The binder covers a largely helical surface of an Erwinia lysozyme inhibitor LprI-like N-terminal domain-containing protein, where aromatic and small aliphatic side chains lie among polar and charged ones.

Target sequence: MKKYHLMVTFLFAMFVSGTWASAKDNNLPCMGFSHTVEVSACMFDLAESKKEAYTKEYKVYLGTITTKEERPYDKVVIANLVREARKNWDIYNEKECRAEASIYEEDSYGFNDKYNSCLIKHYDERIKYYRENKF

Starting binder, a nanobody: EVQLVESGGGLVQPGGSLTLSCAASGFTVSDYFMAWYRQAPGKKRELVAAIDSGGVIWYMDSVKGRFTISRDNAKNSVYLQMNSLRAEDTAVYYCARIIFGPGGTRSWGQGTLVTVSS

Folding the sequences together gives this model.
Amino acid sequence: MKKYHLMVTFLFAMFVSGTWASAKDNNLPCMGFSHTVEVSACMFDLAESKKEAYTKEYKVYLGTITTKEERPYDKVVIANLVREARKNWDIYNEKECRAEASIYEEDSYGFNDKYNSCLIKHYDERIKYYRENKF
Amino acid sequence: EVQLVESGGGLVQPGGSLTLSCAASGFTVSDYFMAWYRQAPGKKRELVAAIDSGGVIWYMDSVKGRFTISRDNAKNSVYLQMNSLRAEDTAVYYCARIIFGPGGTRSWGQGTLVTVSS
């Protein structure tokens, strides 16, 4: 049941006798806050932290591609495509997360929280891709 | 140019008081979400208090009743009155402006050090 998820059980999870994901789910940043100001600042800060991590991982990923060996033209072509892919992904990320948040008015805390929640998810997925993908 | 300049930090004994000031330029403080953050050595920066453009105020639990955020629109400044200071309040305190949403950003001051020595 979806009710096991954090948004339903944030006051909650301790009374589930099973393996609700331990106390760490109850300690996630922003989880359990009830005040809109606190939640929105926390969501913004977390999304910015993930953006910084994403940018760092991109630079590492690009660096592993630009290492010179016996086939430098292959590395140049690949690096250029990776740079273009990141540019397009940034546009996709902004537009998709804006779309998800648009069930709220754009100048509202609800919009902010939905938008940043989407960014956090997307950055985490992209970081994973950069760490796992090898050329 | 957006600038935030914190002042008023210093050394105090436990139970003492300090007033932190944040002088803003390049924007009007009453139009924005303004916040105080703090960072103790080896710890992450954490939100301490906030006031939004509508005047809604928030405090972290450990400072409620001891700290008061306010703003003075005539001086374009935000304040943090800190009373009943404890050793765990020792940190660099930062003033921040947050702009939410797409294209949003956060502007920081340089910080002011508060040391509460036992």
């Amino acid at each position: 049941m979806k009710k096991y998820h954090l948004m339903v059980t944030f006051l909650f999870a301790m009374f589930v006798s099973g393996t609700w994901a331990s106390a760490k789910d109850n300690n996630l940043p922003c989880m359990g806050f009830s005040h809109t100001v606190e939640v929105s600042a926390c969501m913004f800060d977390l999304a910015e932290s993930k953006k910084e991590a994403y940018t760092k991982e991109y630079k590492v990923y690009l660096g592993t591609i630009t290492t010179k060996e016996e086939r430098p033209y292959d590395k140049v072509v690949i690096a250029n495509l990776v740079r273009e892919a990141r540019k397009n992904w940034d546009i996709y990320n902004e537009k998709e997360c804006r779309a998800e948040a648009s069930i709220y008015e754009e100048d509202s805390y609800g919009f902010n929280d939905k938008y940043n929640s989407c960014l956090i998810k997307h950055y985490d997925e992209r970081i994973k891709y950069y760490r796992e993908n090898k050329f | 140019e957006v600038q935030l300049v914190e002042s008023g930090g210093g050394l105090v004994q436990p139970g003492g008081s300090l007033t932190l000031s944040c002088a803003a330029s390049g924007f009007t403080v009453s139009d924005y979400f303004m916040a105080w953050y703090r960072q103790a050595p080896g710890k992450k920066r954490e939100l301490v208090a906030a006031i939004d453009s509508g005047g809604v105020i928030w405090y972290m639990d450990s400072v409620k009743g001891r700290f008061t955020i306010s703003r003075d629109n005539a001086k374009n400044s935000v304040y943090l009155q800190m009373n009943s200071l404890r050793a765990e309040d020792t940190a660099v305190y930062y003033c921040a402006r947050i702009i939410f949403g797409p294209g949003g950003t956060r502007s920081w001051g340089q910080g002011t050090l508060v040391t509460v020595s036992s």

Numbering is sequential along each chain and follows no antibody scheme. All structures and effects described here are computed predictions, and none has been confirmed by experiment.

At the outset, the binder's CDR3 loop lies across target residues that include F44, N112 and Y115. Binder F33 and W58 meet target V37, while binder Y37 and R106 make polar contacts with target D45. Each mutant is built on, and compared with, the best design so far, called the working design.

## G101Y

The G101Y form of the binder is predicted to grip the target far less tightly. In CDR3, G101 only grazes target N112 and Y115, but with tyrosine there the binder cannot be placed reliably. The loop may need the small size or backbone freedom of glycine, which is retained.

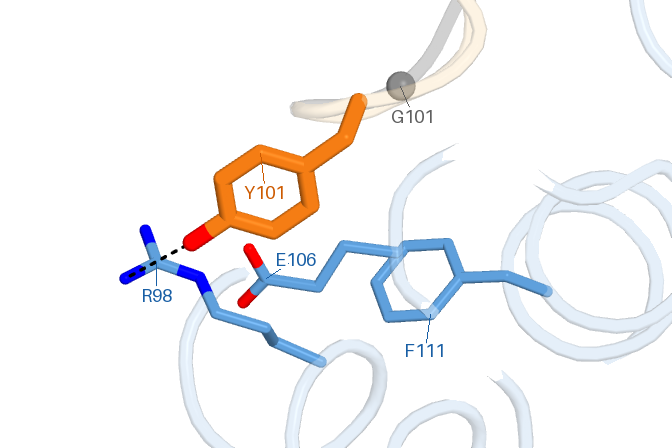
G101Y near target R98, E106 and F111, with the old side chain gray, the new one orange and target residues blue. The close-ups each come from a single predicted structure, whose polar contacts are dashed; only those that persist from model to model count as bonds in the text.

## I99N

I99N probably makes little difference to modelled binding and is set aside. This CDR3 isoleucine brushes target F44, and asparagine brushes both F44 and D107. The binder shifts, gaining a hydrogen bond from its F100 backbone to target N116, while its Y37 loses target D45 and its I98 loses target F44. These changes may offset one another.

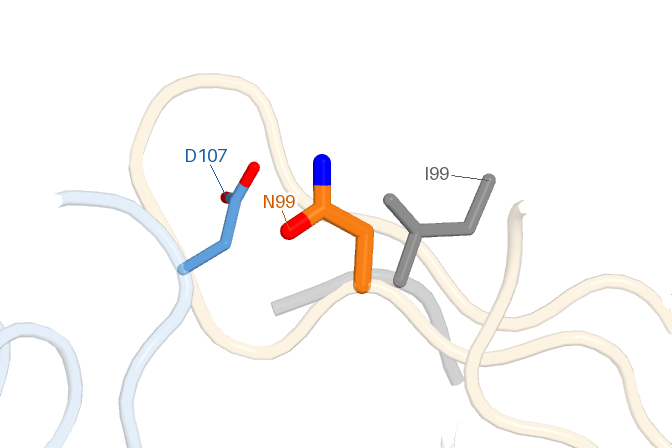
I99N beside target D107.

## W58D and I98L

Should W58D and I98L be made together, recognition of the target is expected to improve. In CDR2, W58 rests against target H35, V37 and E38; the smaller aspartate keeps V37 and hydrogen-bonds to H35. In CDR3, L98 gives up the contact with target F44.

The binder resettles, bringing its L47 against target V37, and its M60 and Y59 backbone to target H35. Binder Y37 and D52 lose their hydrogen bonds to target D45 and Y109, and binder R106 leaves target F44. Neither substitution can be credited alone, and both enter the working design.

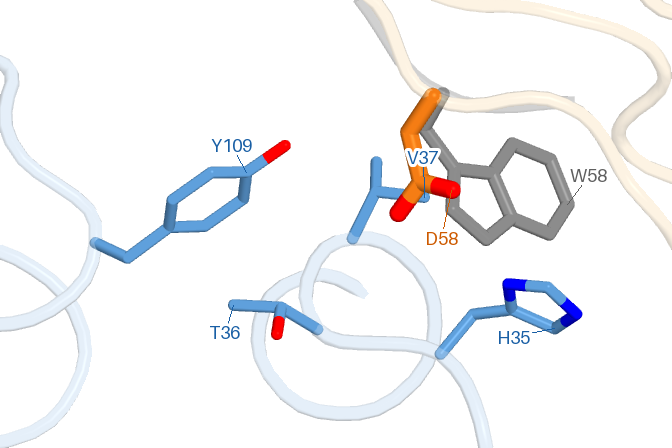
W58D near target H35, T36, V37 and Y109, with the old binder superimposed on the new pose.

## G54K

Against the target, the G54K mutant is predicted to perform better than the working design. Glycine at this CDR2 position has no lasting partner, whereas lysine forms a salt bridge with target E105. Its long, positively charged side chain appears to add a contact without displacing any, and it is carried forward.

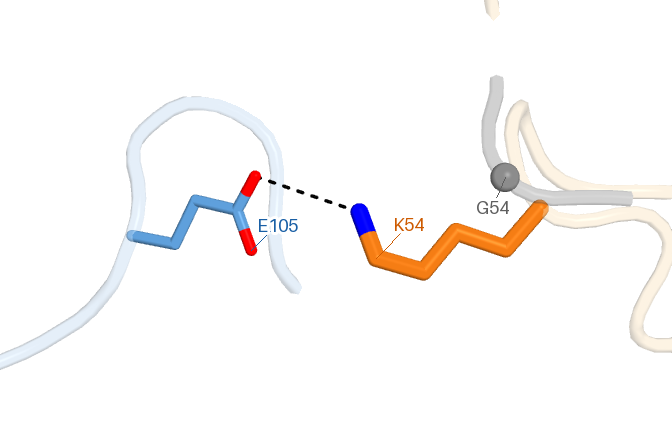
G54K beside target E105.

## F33L

F33L seems to enhance computed affinity and is adopted. In the current pose, this CDR1 phenylalanine lies against target D107 and Y109, while leucine touches only Y109. Leucine may preserve the useful nonpolar contact while leaving the acidic D107 more open to water, though the contacts alone do not establish why it helps.

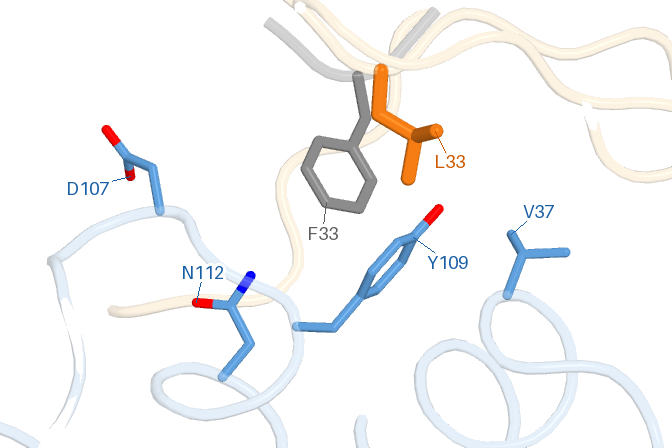
F33L among target V37, D107, Y109 and N112.

## A50Y

With A50Y, predicted binding comes out about equal to that of the working design. Either side chain at this CDR2 position sits against target V37. Binder D52 regains its hydrogen bond to target Y109, but binder L33, D58 and G101 lose contacts with target Y109, V37 and N112, respectively. The ring apparently redistributes contacts without net benefit, so alanine stays.

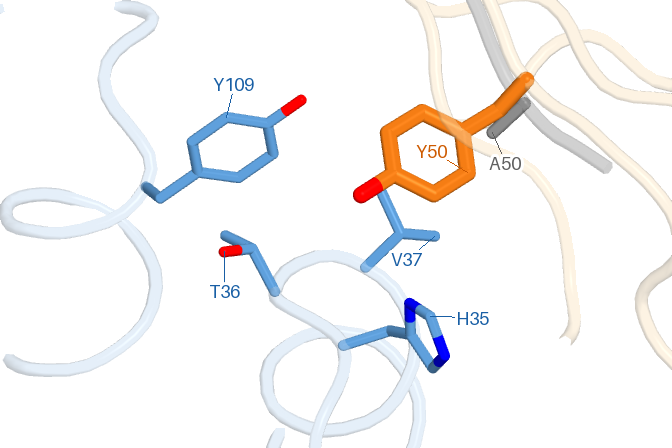
A50Y near target H35, T36, V37 and Y109.

## G104M

The G104M form is predicted to hold the target much less tightly and is dropped. G104, in CDR3, makes only glancing contact with target F44, yet the methionine mutant has no dependable bound arrangement. A long side chain may crowd the target or distort the loop; sparse contact does not imply spare room.

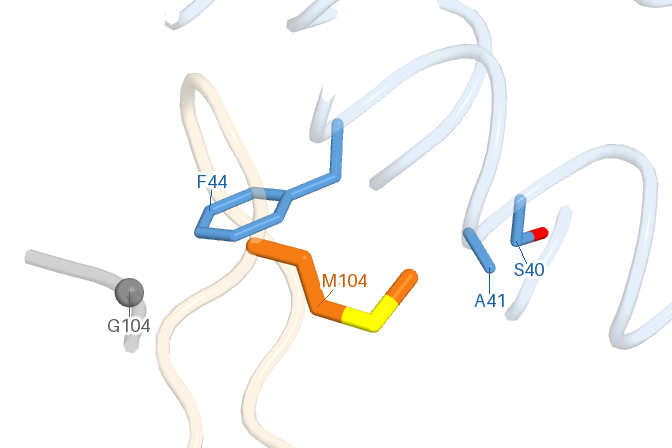
G104M superimposed on the earlier pose, near target S40, A41 and F44.

## A50Y and T105S

Together, A50Y and T105S probably leave modelled binding much as it is. Binder Y50 again meets target V37, with binder D52 gaining its bond to target Y109 and binder L33 and D58 losing packing. In CDR3, serine skims target F44 just as threonine does, suggesting that the missing methyl group matters little. Neither substitution is kept.

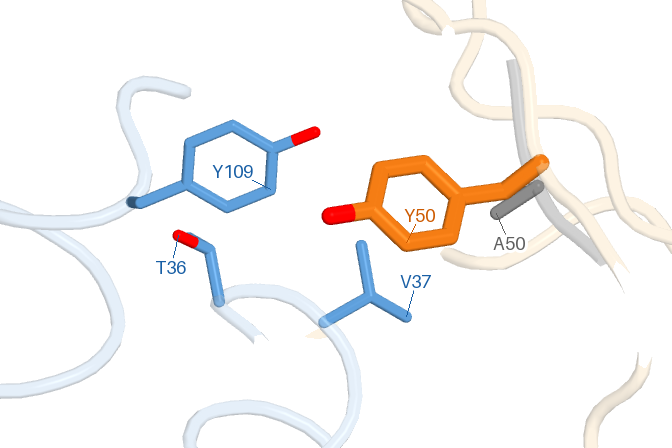
A50Y in the double mutant, near target T36, V37 and Y109.

## D58Q

Should D58Q be made, recognition is predicted to improve. Aspartate hydrogen-bonds to target H35. Glutamine instead bonds to the backbone of target T36 and V37 and to the side chains of T36 and Y109, while still resting on V37. Its longer reach and its amide, which both donates and accepts hydrogen bonds, plausibly allow this network. Q58 joins the working design.

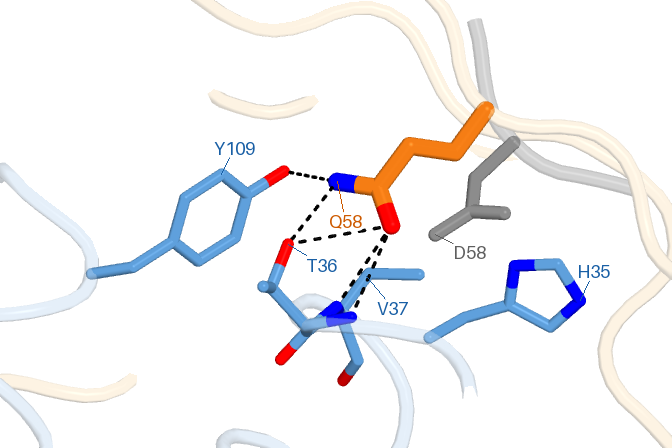
D58Q among target H35, T36, V37 and Y109.

## G101S

Against the target, the G101S mutant performs worse than the working design in the prediction. The binder's G101 backbone now hydrogen-bonds to target N112. Serine loses that bond and merely grazes target D107 and N112, while binder L33 parts from target Y109. Since serine and tyrosine both carry a cost, the loop may depend on a conformation suited to glycine, which stays.

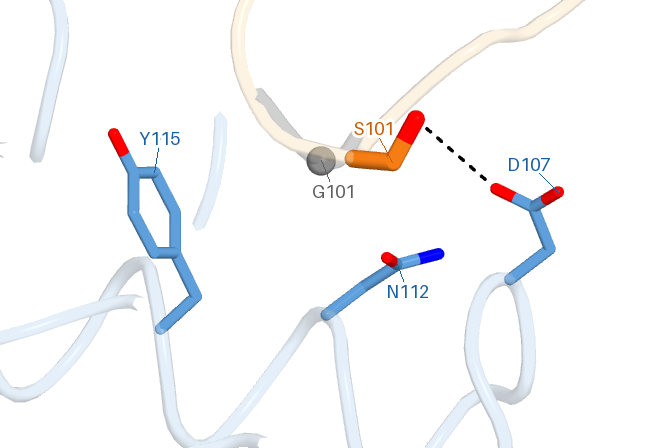
G101S near target D107, N112 and Y115.

## D52I

D52I seems to diminish predicted affinity sharply and is discarded. The CDR2 aspartate scarcely reaches target Y109, whereas isoleucine packs against it, and binder Q58 adds packing on target T36. These added contacts do not explain the loss: more packing need not mean a better interface.

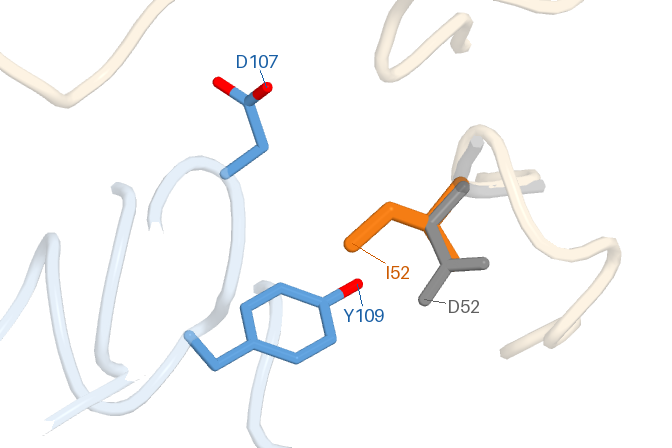
D52I beside target D107 and Y109.

## F100L and G104L

With F100L and G104L, computed binding comes out far weaker than for the working design. Binder F100 nestles among target S40, A41, F44 and N112, its backbone bonded to N116, while binder G104 skims target F44. The mutant has no credible docked structure and is rejected. Either substitution could be responsible, although the result with G104M suggests that bulk at position 104 might suffice.

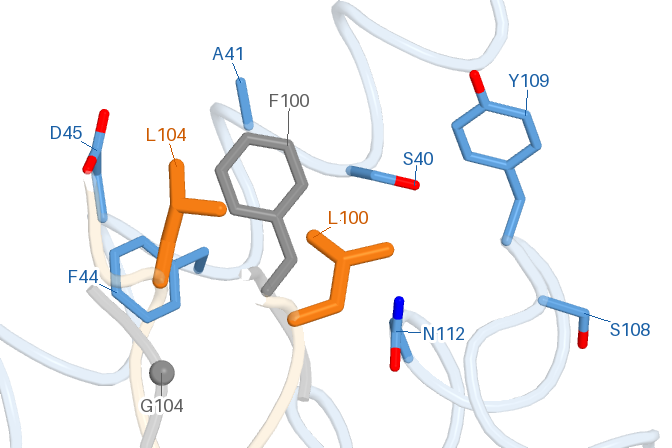
F100L and G104L overlaid on the earlier pose, near target S40, A41, F44, D45 and N112.

## F100H and P102L

The form carrying F100H and P102L is expected to grip the target far less tightly. Histidine puts a more polar ring where F100 meets target A41 and F44. Leucine replaces a rigid CDR3 proline that lies against target R98, F111 and Y115. No reliable complex emerges, perhaps because both packing and loop shape suffer. The two effects cannot be separated, and neither substitution is retained.

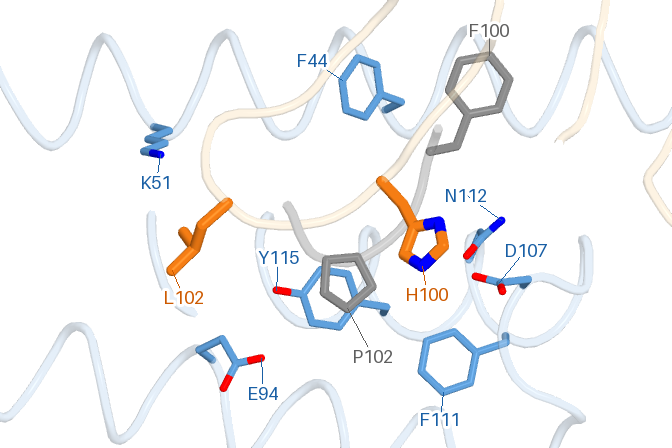
F100H and P102L overlaid on the earlier pose, with target residues including F44, F111, N112 and Y115.

## A50M and G101Q

A50M with G101Q probably impairs modelled binding severely, and the pair is dropped. Binder A50 touches target V37 and the G101 backbone bonds to target N112, but the mutant's placement is too uncertain to assign contacts. Earlier losses at position 101 make glutamine the likelier cause, without clearing methionine.

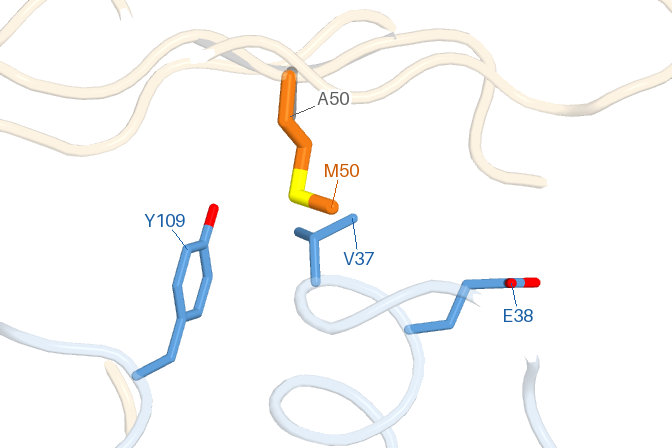
A50M superimposed on the earlier pose, near target V37, E38 and Y109.

## Y59L

Should Y59L be made, recognition is expected to continue essentially unaltered. Tyrosine and leucine at this CDR2 position both make only marginal contact with target H35, so the ring appears to contribute little to the interface. The working design keeps Y59.

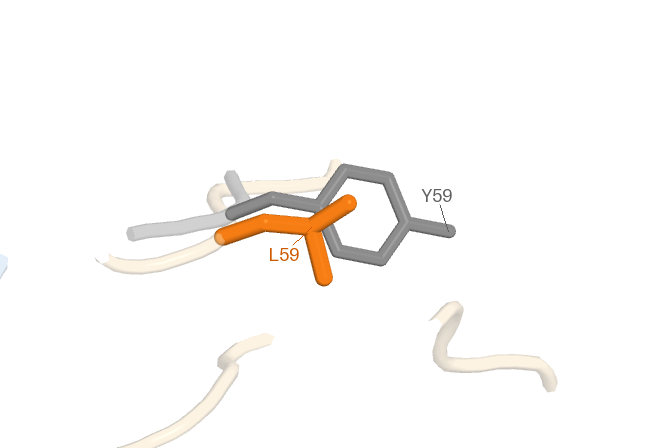
Y59L, with no target residue close enough to be drawn.

## F100W

Against the target, the F100W mutant is predicted to fare worse than the working design. Tryptophan preserves the contacts of phenylalanine and also reaches target V37. Binder R106 gains packing on target F44, but binder A50 loses its contact with target V37. The larger ring may fit only by displacing its neighbours, and phenylalanine stays.

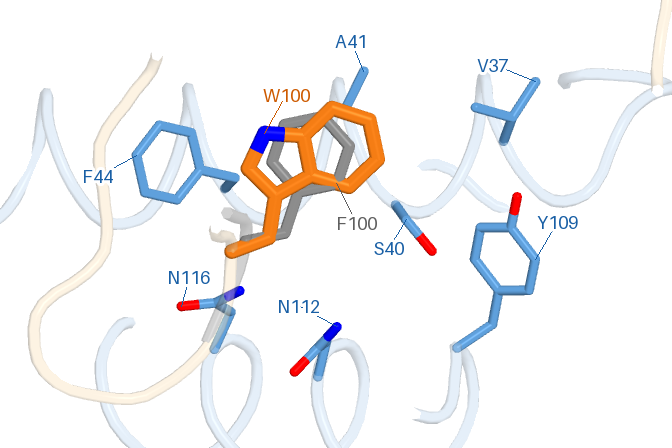
F100W among target V37, S40, A41, F44, N112 and N116.

## A50W and F100L

A50W with F100L seems to diminish computed affinity greatly. Binder W50 spreads beyond target V37 to H35 and E38, while binder L100 loses target N112 but keeps the other contacts of phenylalanine.

Elsewhere, binder L33 moves from target Y109 to V37, and binder L47 and D52 gain target E38 and Y109, respectively. Binder K54 loses its salt bridge to target E105, and binder Q58 its bond to the target T36 backbone. Those polar losses may outweigh the gains, but cannot be assigned to either substitution. Both are discarded.

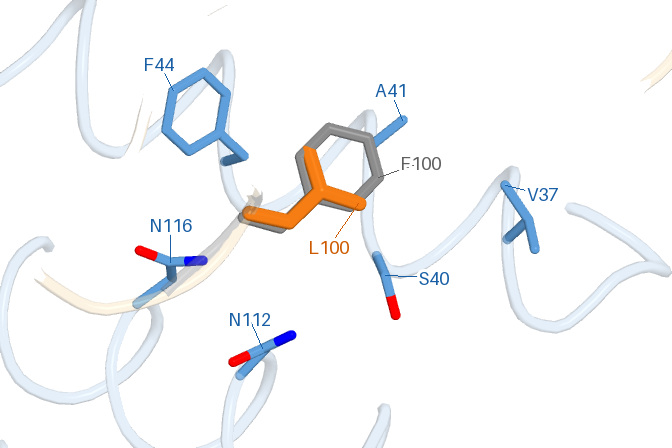
F100L among target V37, S40, A41, F44, N112 and N116.

## R106S

With R106S, predicted binding comes out weaker than for the working design. This CDR3 arginine forms a salt bridge with target D45, whereas the short, neutral serine finds no consistent partner. Loss of the charge pair is the likely cause, and arginine remains.

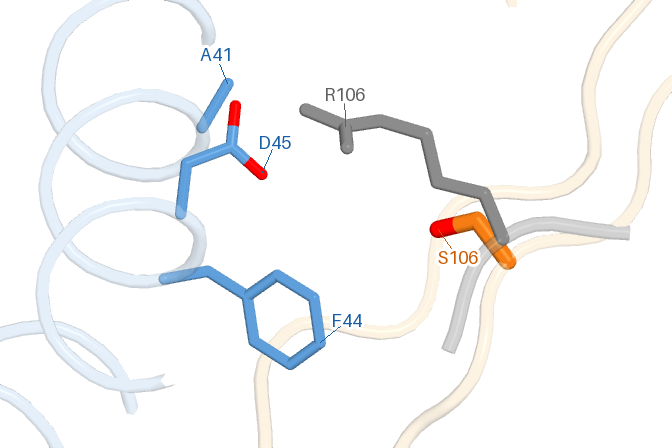
R106S near target A41, F44 and D45.

## The resulting design

The best design overall carries F33L, G54K, W58Q and I98L. It is predicted to bind far better than the starting nanobody, through a confidently modelled interface.

Final sequence: EVQLVESGGGLVQPGGSLTLSCAASGFTVSDYLMAWYRQAPGKKRELVAAIDSKGVIQYMDSVKGRFTISRDNAKNSVYLQMNSLRAEDTAVYYCARLIFGPGGTRSWGQGTLVTVSS

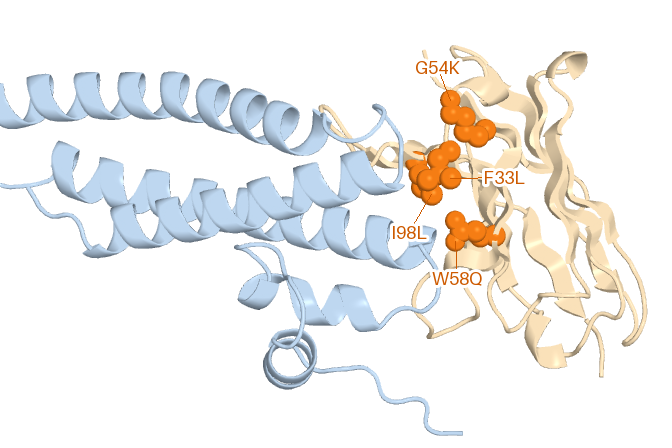
The final complex, with the target pale blue, the binder pale orange and side chains that differ from the start as orange spheres.

For this target, the predictions favor a binder with F100 against target S40, A41, F44 and N112, held in a loop that keeps G101 and G104 and lays P102 against target R98, F111 and Y115. Around that packing, they favor leucine at binder position 33 against target Y109, a glutamine amide at 58 to bond with target T36, V37 and Y109, and positive side chains at 54 and 106 opposite target E105 and D45.

They are largely indifferent to tyrosine at binder position 50, leucine at 59 and asparagine at 99. They disfavor adding side chains at 101 or 104, enlarging F100 to tryptophan, replacing D52 with isoleucine, and shortening R106 to a neutral serine.